# Binding along a strand of a plant AB hydrolase

An exposed strand poses a particular chemical problem: its backbone needs hydrogen-bond partners, while the oily side chains around it need shelter from water. Here the target is an AB hydrolase-1 domain-containing protein from Pentapetalae, and the binder is a 67-residue miniprotein with one strand and two helices.

Target sequence: MSKCFFSFTESKNWCYRSAFTKSGLRSTFTDLKDGTVMHCWVPNPETRKEAESKPNLLLIHGQGANALWQWADIIRHVTPYFNVYVPDLVFFGDSFTTRPERTESFQAECLMRVMEANSVRKLSLVGLSYGGFVGYSMAAQFKDVVERVVICCAGVCMEENDLRDGVFRVSDLEEAVRILVPQTPGEA

Starting binder: GPSSFVPRVIVAPRDDDPDTEAFLRAALKIAERELEEEVRLARERGSPNLPALEALLAQVRAELRRL

Predicted complex (target, then binder):
């Protein structure tokens, strides 16, 4: 039997890509025409008829991750119920820009343009850690598109908020701002 | 002094409808999985955040049971 040697990272990437394709997703690139190119895993078009009956779900990875590494273990559990979109944030995975912006607001604008290119008019999102701040920014900027959010933040420094450890249910997205954004001037 | 780290799960559901329940189930399962890893890491490193993370994980699990 011949022996084949390859890195654990290469094996993991292959397995992760396989998990995504087996779940009915395909890799795409969207040129935003401003020096930004966004990579996103999107529903395969061959399932379009079933796609019309499912809500849209955007999964936003955190710092130090990308679409594959963040979501590979869960993707098969969500695609039966949602049209799932899994982007690489700018500077992560296969997404890049020549623009100077480095803010979560810029990331949110890029993600919205990807969603528009995929004809997504309504969506729910889950944002993890840094991706939570991106998701929040997206919800605040595009209220008529973002219907539901869950943000699982790793944390922020907050000195005067009545925020404690726990699950915070809010009735509107603007109240979520008061929970997430530090109120202390000059420190974060 | 040193920054205070407070982990959170923020849930902004719409009105009661079937898509909201399905979304919350999926999203809170994701949050549960993430918090399980955070708890594991906090235990390994002896983090002072461990009690807060354990409490948050328990709350996420309680929310899932209500669905």

All structures and binding outcomes here are a computer model's predictions, not measurements. Each mutant is built on the current lead and compared with it.

## The strand's flanks and the first helix

We begin with binder serine 4 to glycine and alanine 22 to methionine. Ser4 grazes target Val156 and Cys157, and Ala22 grazes target Phe82. Introducing these changes is predicted to raise binding, and the mutant becomes the current lead.

Met22 lies against target Pro55, Tyr81 and Phe82, while Gly4 brushes Glu160. The binder shifts, its strand gaining backbone hydrogen bonds to target Arg178 and Leu180 and losing those to Gly166 and Phe168. Methionine plausibly fills a hydrophobic patch that alanine hardly reaches, though either change could be responsible.

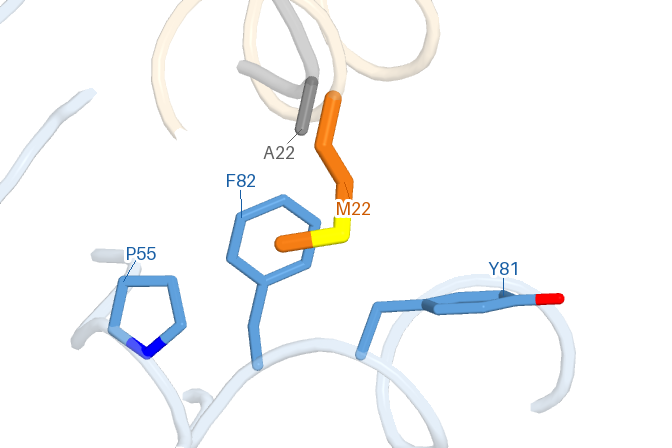
Alanine 22 to methionine beside target Pro55, Tyr81 and Phe82, with the old side chain gray, the new one orange and target residues blue. These views use one predicted model apiece and draw its polar contacts as dashes; the description keeps to bonds found in a majority of the models.

Next come arginine 14 to tyrosine, in the loop after the strand, and alanine 52 to tryptophan, in the second helix. The originals rest on target Glu147 and Pro182, respectively. Incorporating both leaves predicted affinity about the same, so neither is kept.

In a shifted pose, Tyr14 meets target Arg169 and bonds to the Val170 backbone, while Trp52 finds Leu163. These contacts may offset the lost strand bonds to target Arg178 and Leu180.

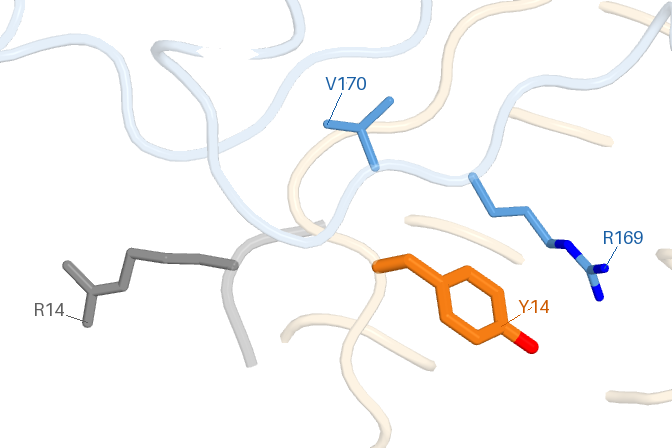
Arginine 14 to tyrosine near target Arg169 and Val170, with the old binder overlaid on the new pose.

Binder Asp17 forms a salt bridge with target Arg148, and Glu38 sits against target Ala154. Mutate aspartate 17 to glutamate and glutamate 38 to arginine, and modelled binding is greatly diminished.

Glu17 keeps the bridge and Arg38 contacts target Cys153, but the binder moves and loses its strand bonds to Arg178 and Leu180. The longer acid or the reversed charge may upset its seating.

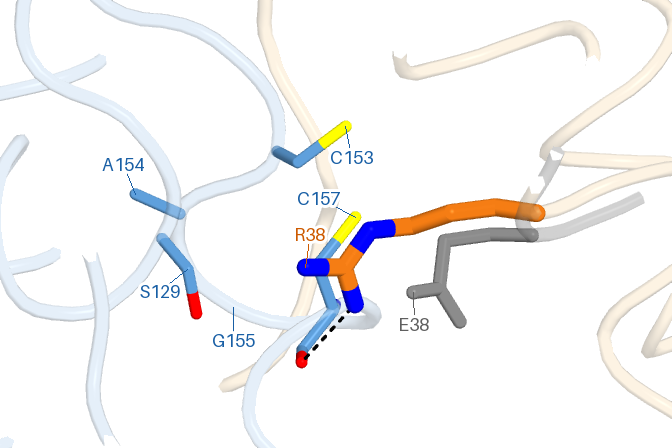
Glutamate 38 to arginine, with target Cys153, Ala154 and Gly155.

Ahead of the strand, the next mutant changes glycine 4 to aspartate and proline 7 to isoleucine. Gly4 brushes target Glu160, and Pro7 leans on target Ala154. The computed verdict on binding: much worse.

Asp4 only skims target Gly155, and Ile7 skims Ile151 and Cys152. The pose shifts, breaking strand bonds to target Cys153 and Leu180. Proline's rigidity may help position the strand, or an acid may be unwelcome near Glu160.

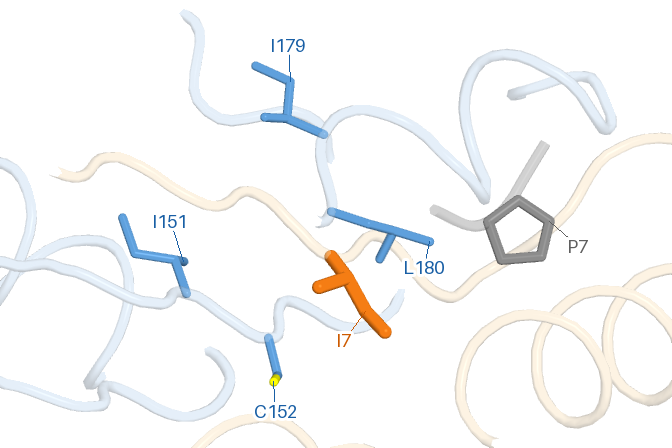
Proline 7 to isoleucine near target Ile151 and Cys152, with the old binder overlaid on the new pose.

## Around the target's Arg148 and Arg178

Binder Thr20 nestles against target Arg148 and hydrogen-bonds to it, while Glu63 forms a salt bridge with target Arg178 and touches Leu180. The variant with threonine 20 to serine and glutamate 63 to arginine is predicted to bind far more weakly than the current lead.

Ser20 retains the hydrogen bond without the packing, Arg63 finds no lasting partner, and the binder shifts. Placing a positive charge near target Arg178 is a plausible cause, though threonine's missing methyl group may also matter.

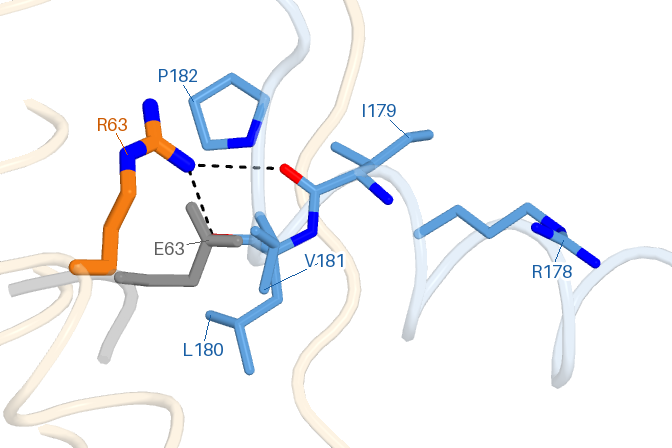
Glutamate 63 to arginine near target Arg178 and Leu180.

Now glutamate 63 to proline is paired with arginine 8 to leucine. In the strand, Arg8 bonds to the backbone of target Cys153 and lies against Ile179. Introducing this pair is expected to lower binding.

Pro63 has no stable contact, and Leu8 bonds instead to the backbone of target Gly166 and Phe168. The strand slips, and binder Ile10 loses its bond to target Ile151. That altered pairing could explain the drop, as could proline straining the second helix.

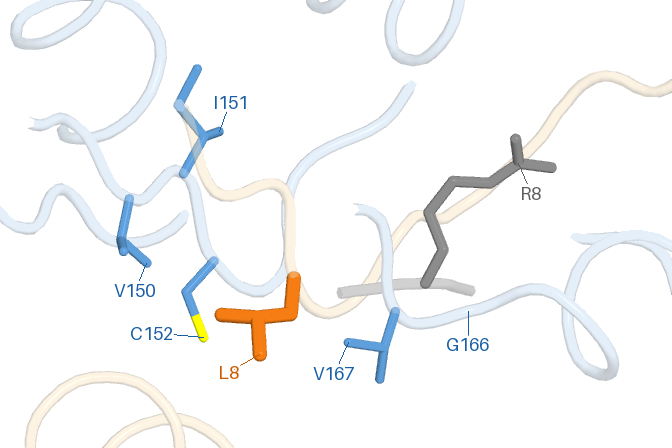
Arginine 8 to leucine near target Gly166 and Val167, with the old binder overlaid on the new pose.

The following mutant takes proline 13 to valine, just past the strand, and alanine 27 to glycine, in the first helix. Pro13 hardly reaches target Ala176, and Ala27 sits on target Val150. Incorporating these changes boosts predicted affinity, making this the current lead.

Val13 packs against target Arg148, and binder Ala12 gains contact with target Leu173. Gly27 only grazes target Val126 and Val150. Valine favors an extended backbone and may suit the strand's end, but its contribution cannot be separated from glycine's.

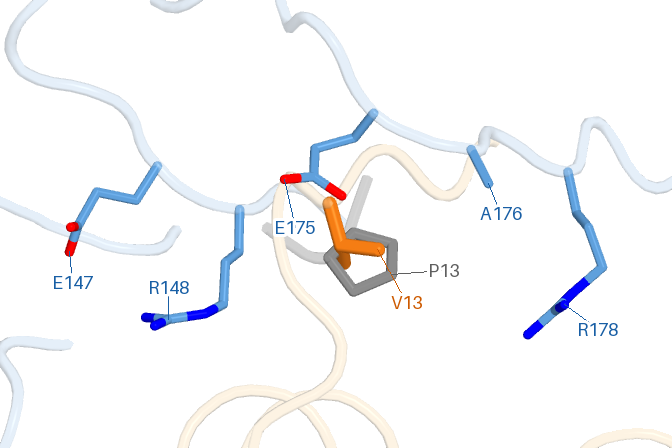
Proline 13 to valine, with target Arg148 and Ala176.

## The helix faces

In the first helix, Leu24 lightly touches target Val150, and Ile30 fits against target Trp71, Ile74, Val126 and Leu128. With leucine 24 to aspartate and isoleucine 30 to valine, predicted binding falls sharply.

The model cannot place this binder reliably, so its contacts are unknown. Aspartate is costly to bury and forms helices poorly, making it a likelier culprit than the modest trim at position 30.

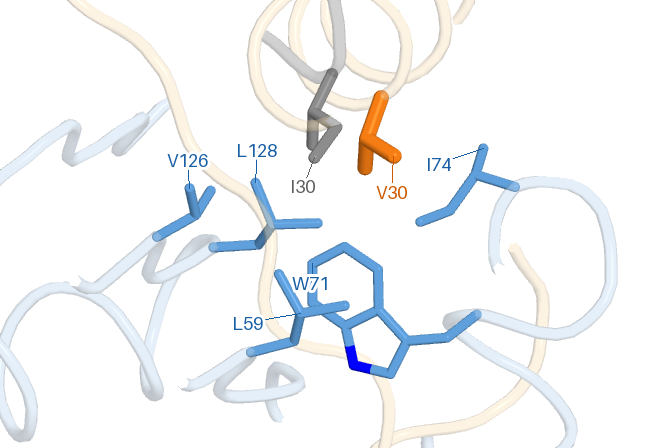
Isoleucine 30 to valine near target Trp71, Ile74, Val126 and Leu128, with the mutant overlaid on the earlier pose.

In the second helix, alanine 52 to proline accompanies glutamate 63 to threonine. Ala52 rests on target Pro182, and Glu63 pairs with target Arg178. The verdict on predicted binding: steady, so the current lead stays.

Pro52 brushes target Gln183 and Thr63 brushes Leu180. The salt bridge disappears along with the strand bonds to target Arg178 and Leu180, suggesting that this side of the interface is negotiable.

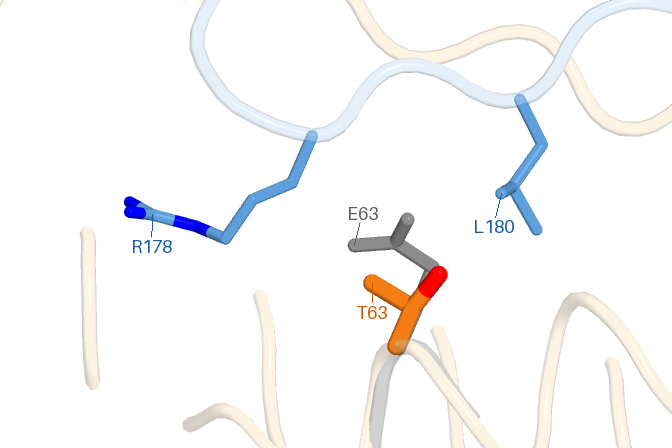
Glutamate 63 to threonine beside target Arg178 and Leu180.

Next are serine 3 to threonine and isoleucine 30 to proline. Ser3 has no regular partner, whereas Ile30 covers the hydrophobic patch around target Trp71. This variant's computed binding is on par with the current lead's, and it is set aside.

Thr3 stays free, and Pro30 keeps target Trp71 and Ile74 but loses Val126 and Leu128. Binder Arg14 gains a salt bridge to target Glu147, which may compensate. Still, the contacts do not readily explain why a mid-helix proline is tolerated.

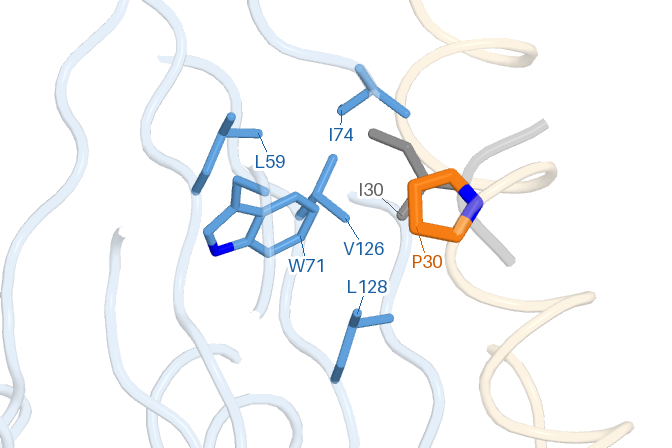
Isoleucine 30 to proline, with target Trp71, Ile74, Val126 and Leu128.

On the same helix, Asp19 skims target Pro55 and Arg148, and Ala31 sits against target Cys152. Introducing aspartate 19 to leucine and alanine 31 to tyrosine is predicted to lower binding severely.

No dependable pose emerges. Tyrosine may be too large for the space alanine occupies, although losing the acid near target Arg148 could contribute.

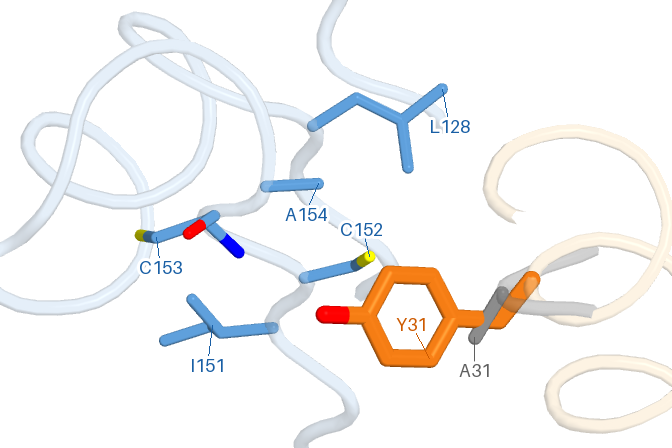
Alanine 31 to tyrosine near target Cys152, with the mutant overlaid on the earlier pose.

Binder Arg33 forms a salt bridge with target Asp73 and touches Ile74, while Glu63 bridges to target Arg178. Incorporating arginine 33 to alanine and glutamate 63 to aspartate does not appreciably alter modelled affinity, and neither change is adopted.

Both new residues lack a steady contact. Water competes well for exposed charges, which may be why these bridges seem to contribute little.

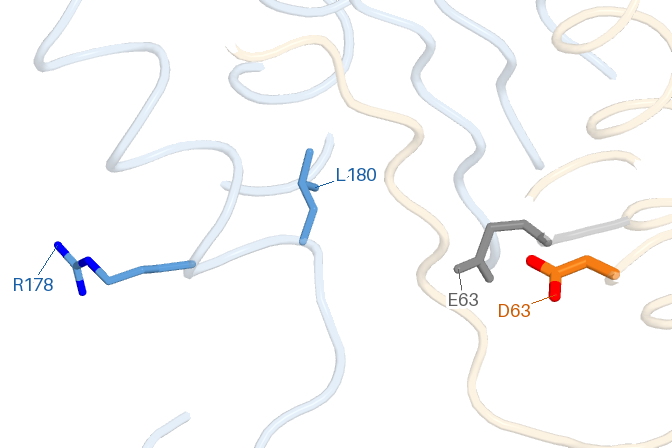
Glutamate 63 to aspartate near target Arg178 and Leu180.

## The strand and the patch around target Ala154

Phe5, in the binder's opening loop, lies on target Ala154, and Ala55, in its second helix, lies on target Pro182. In the mutant with phenylalanine 5 to alanine and alanine 55 to leucine, predicted binding is preserved, and the current lead stands.

Ala5 grazes target Cys157, Met158 and Glu159. Leu55 stays on target Pro182, and binder Ile10 gains contact with target Ile179. Either the aromatic ring matters little or packing elsewhere makes up for it.

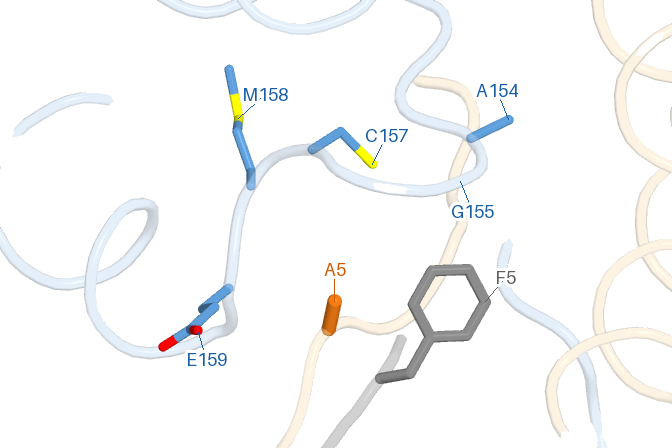
Phenylalanine 5 to alanine, with target Ala154, Cys157, Met158 and Glu159.

Mid-strand, isoleucine 10 to proline comes with alanine 26 to glycine in the first helix. Ile10 bonds to the backbone of target Ile151, and Ala26 touches target Phe82. The modelled binding verdict: far worse.

The mutant has no trustworthy pose. Proline lacks the amide hydrogen used in strand pairing, and another glycine beside Gly27 may loosen the helix.

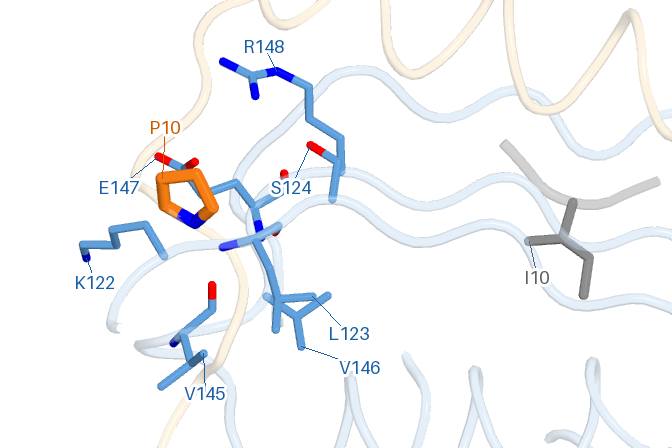
Isoleucine 10 to proline with target Ser124, Val146, Glu147 and Arg148, the mutant overlaid on the earlier pose.

Binder Glu38 lies against target Ala154, and Pro51 just reaches target Thr184. The variant with glutamate 38 to tyrosine and proline 51 to alanine is predicted to bind about as well as the current lead, and does not replace it.

Tyr38 covers target Ala154 and Gly155, while Ala51 makes no lasting contact. Position 38 apparently needs no acid and has room for a ring, so bulk alone is unlikely to explain the earlier Arg38 mutant.

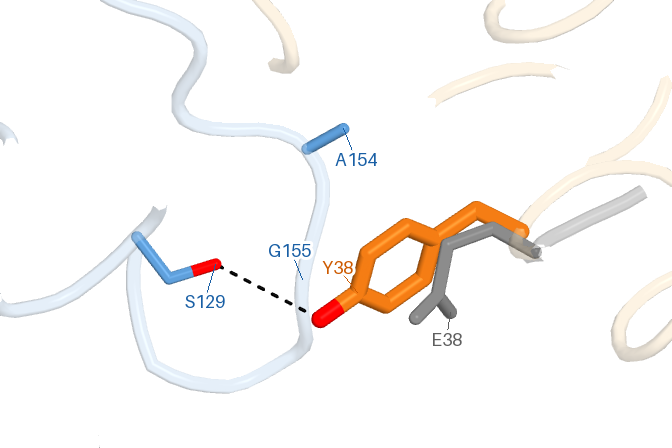
Glutamate 38 to tyrosine beside target Ala154 and Gly155.

## What the target wants

The best design carries serine 4 to glycine, proline 13 to valine, alanine 22 to methionine and alanine 27 to glycine. It is predicted to bind far better than the starting binder, with a confidently modelled interface.

Final binder: GPSGFVPRVIVAVRDDDPDTEMFLRAGLKIAERELEEEVRLARERGSPNLPALEALLAQVRAELRRL

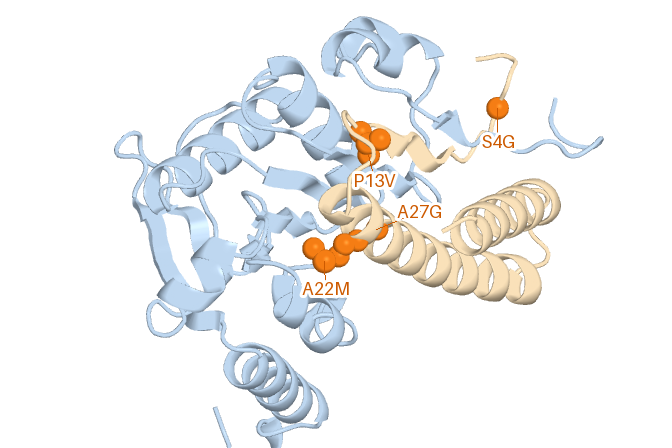
The final complex, with the target pale blue, the binder pale orange and side chains that differ from the start as orange spheres.

The predictions favor a binder strand at positions 8 to 12 whose backbone pairs with target Val149, Ile151 and Cys153, followed by valine against Arg148. Beside it, they favor a hydrophobic helix face: Met22 and Ala26 on target Phe82, a nonpolar residue at 30 by Trp71 and Ile74, and a small one at 31 over Cys152. Binder Phe23, never varied, spans the patch from target Leu57 to Val150, while Asp17 and Thr20 offer polar partners to Arg148.

The salt bridges from binder positions 33 and 63 look optional, and positions 5, 52 and 55 appear tolerant. Because changes come in pairs, the warnings are inferences, but the predictions favor keeping Pro7 and avoiding proline within the strand, an acid at 24, bulk at 31 and arginine at 38 or 63.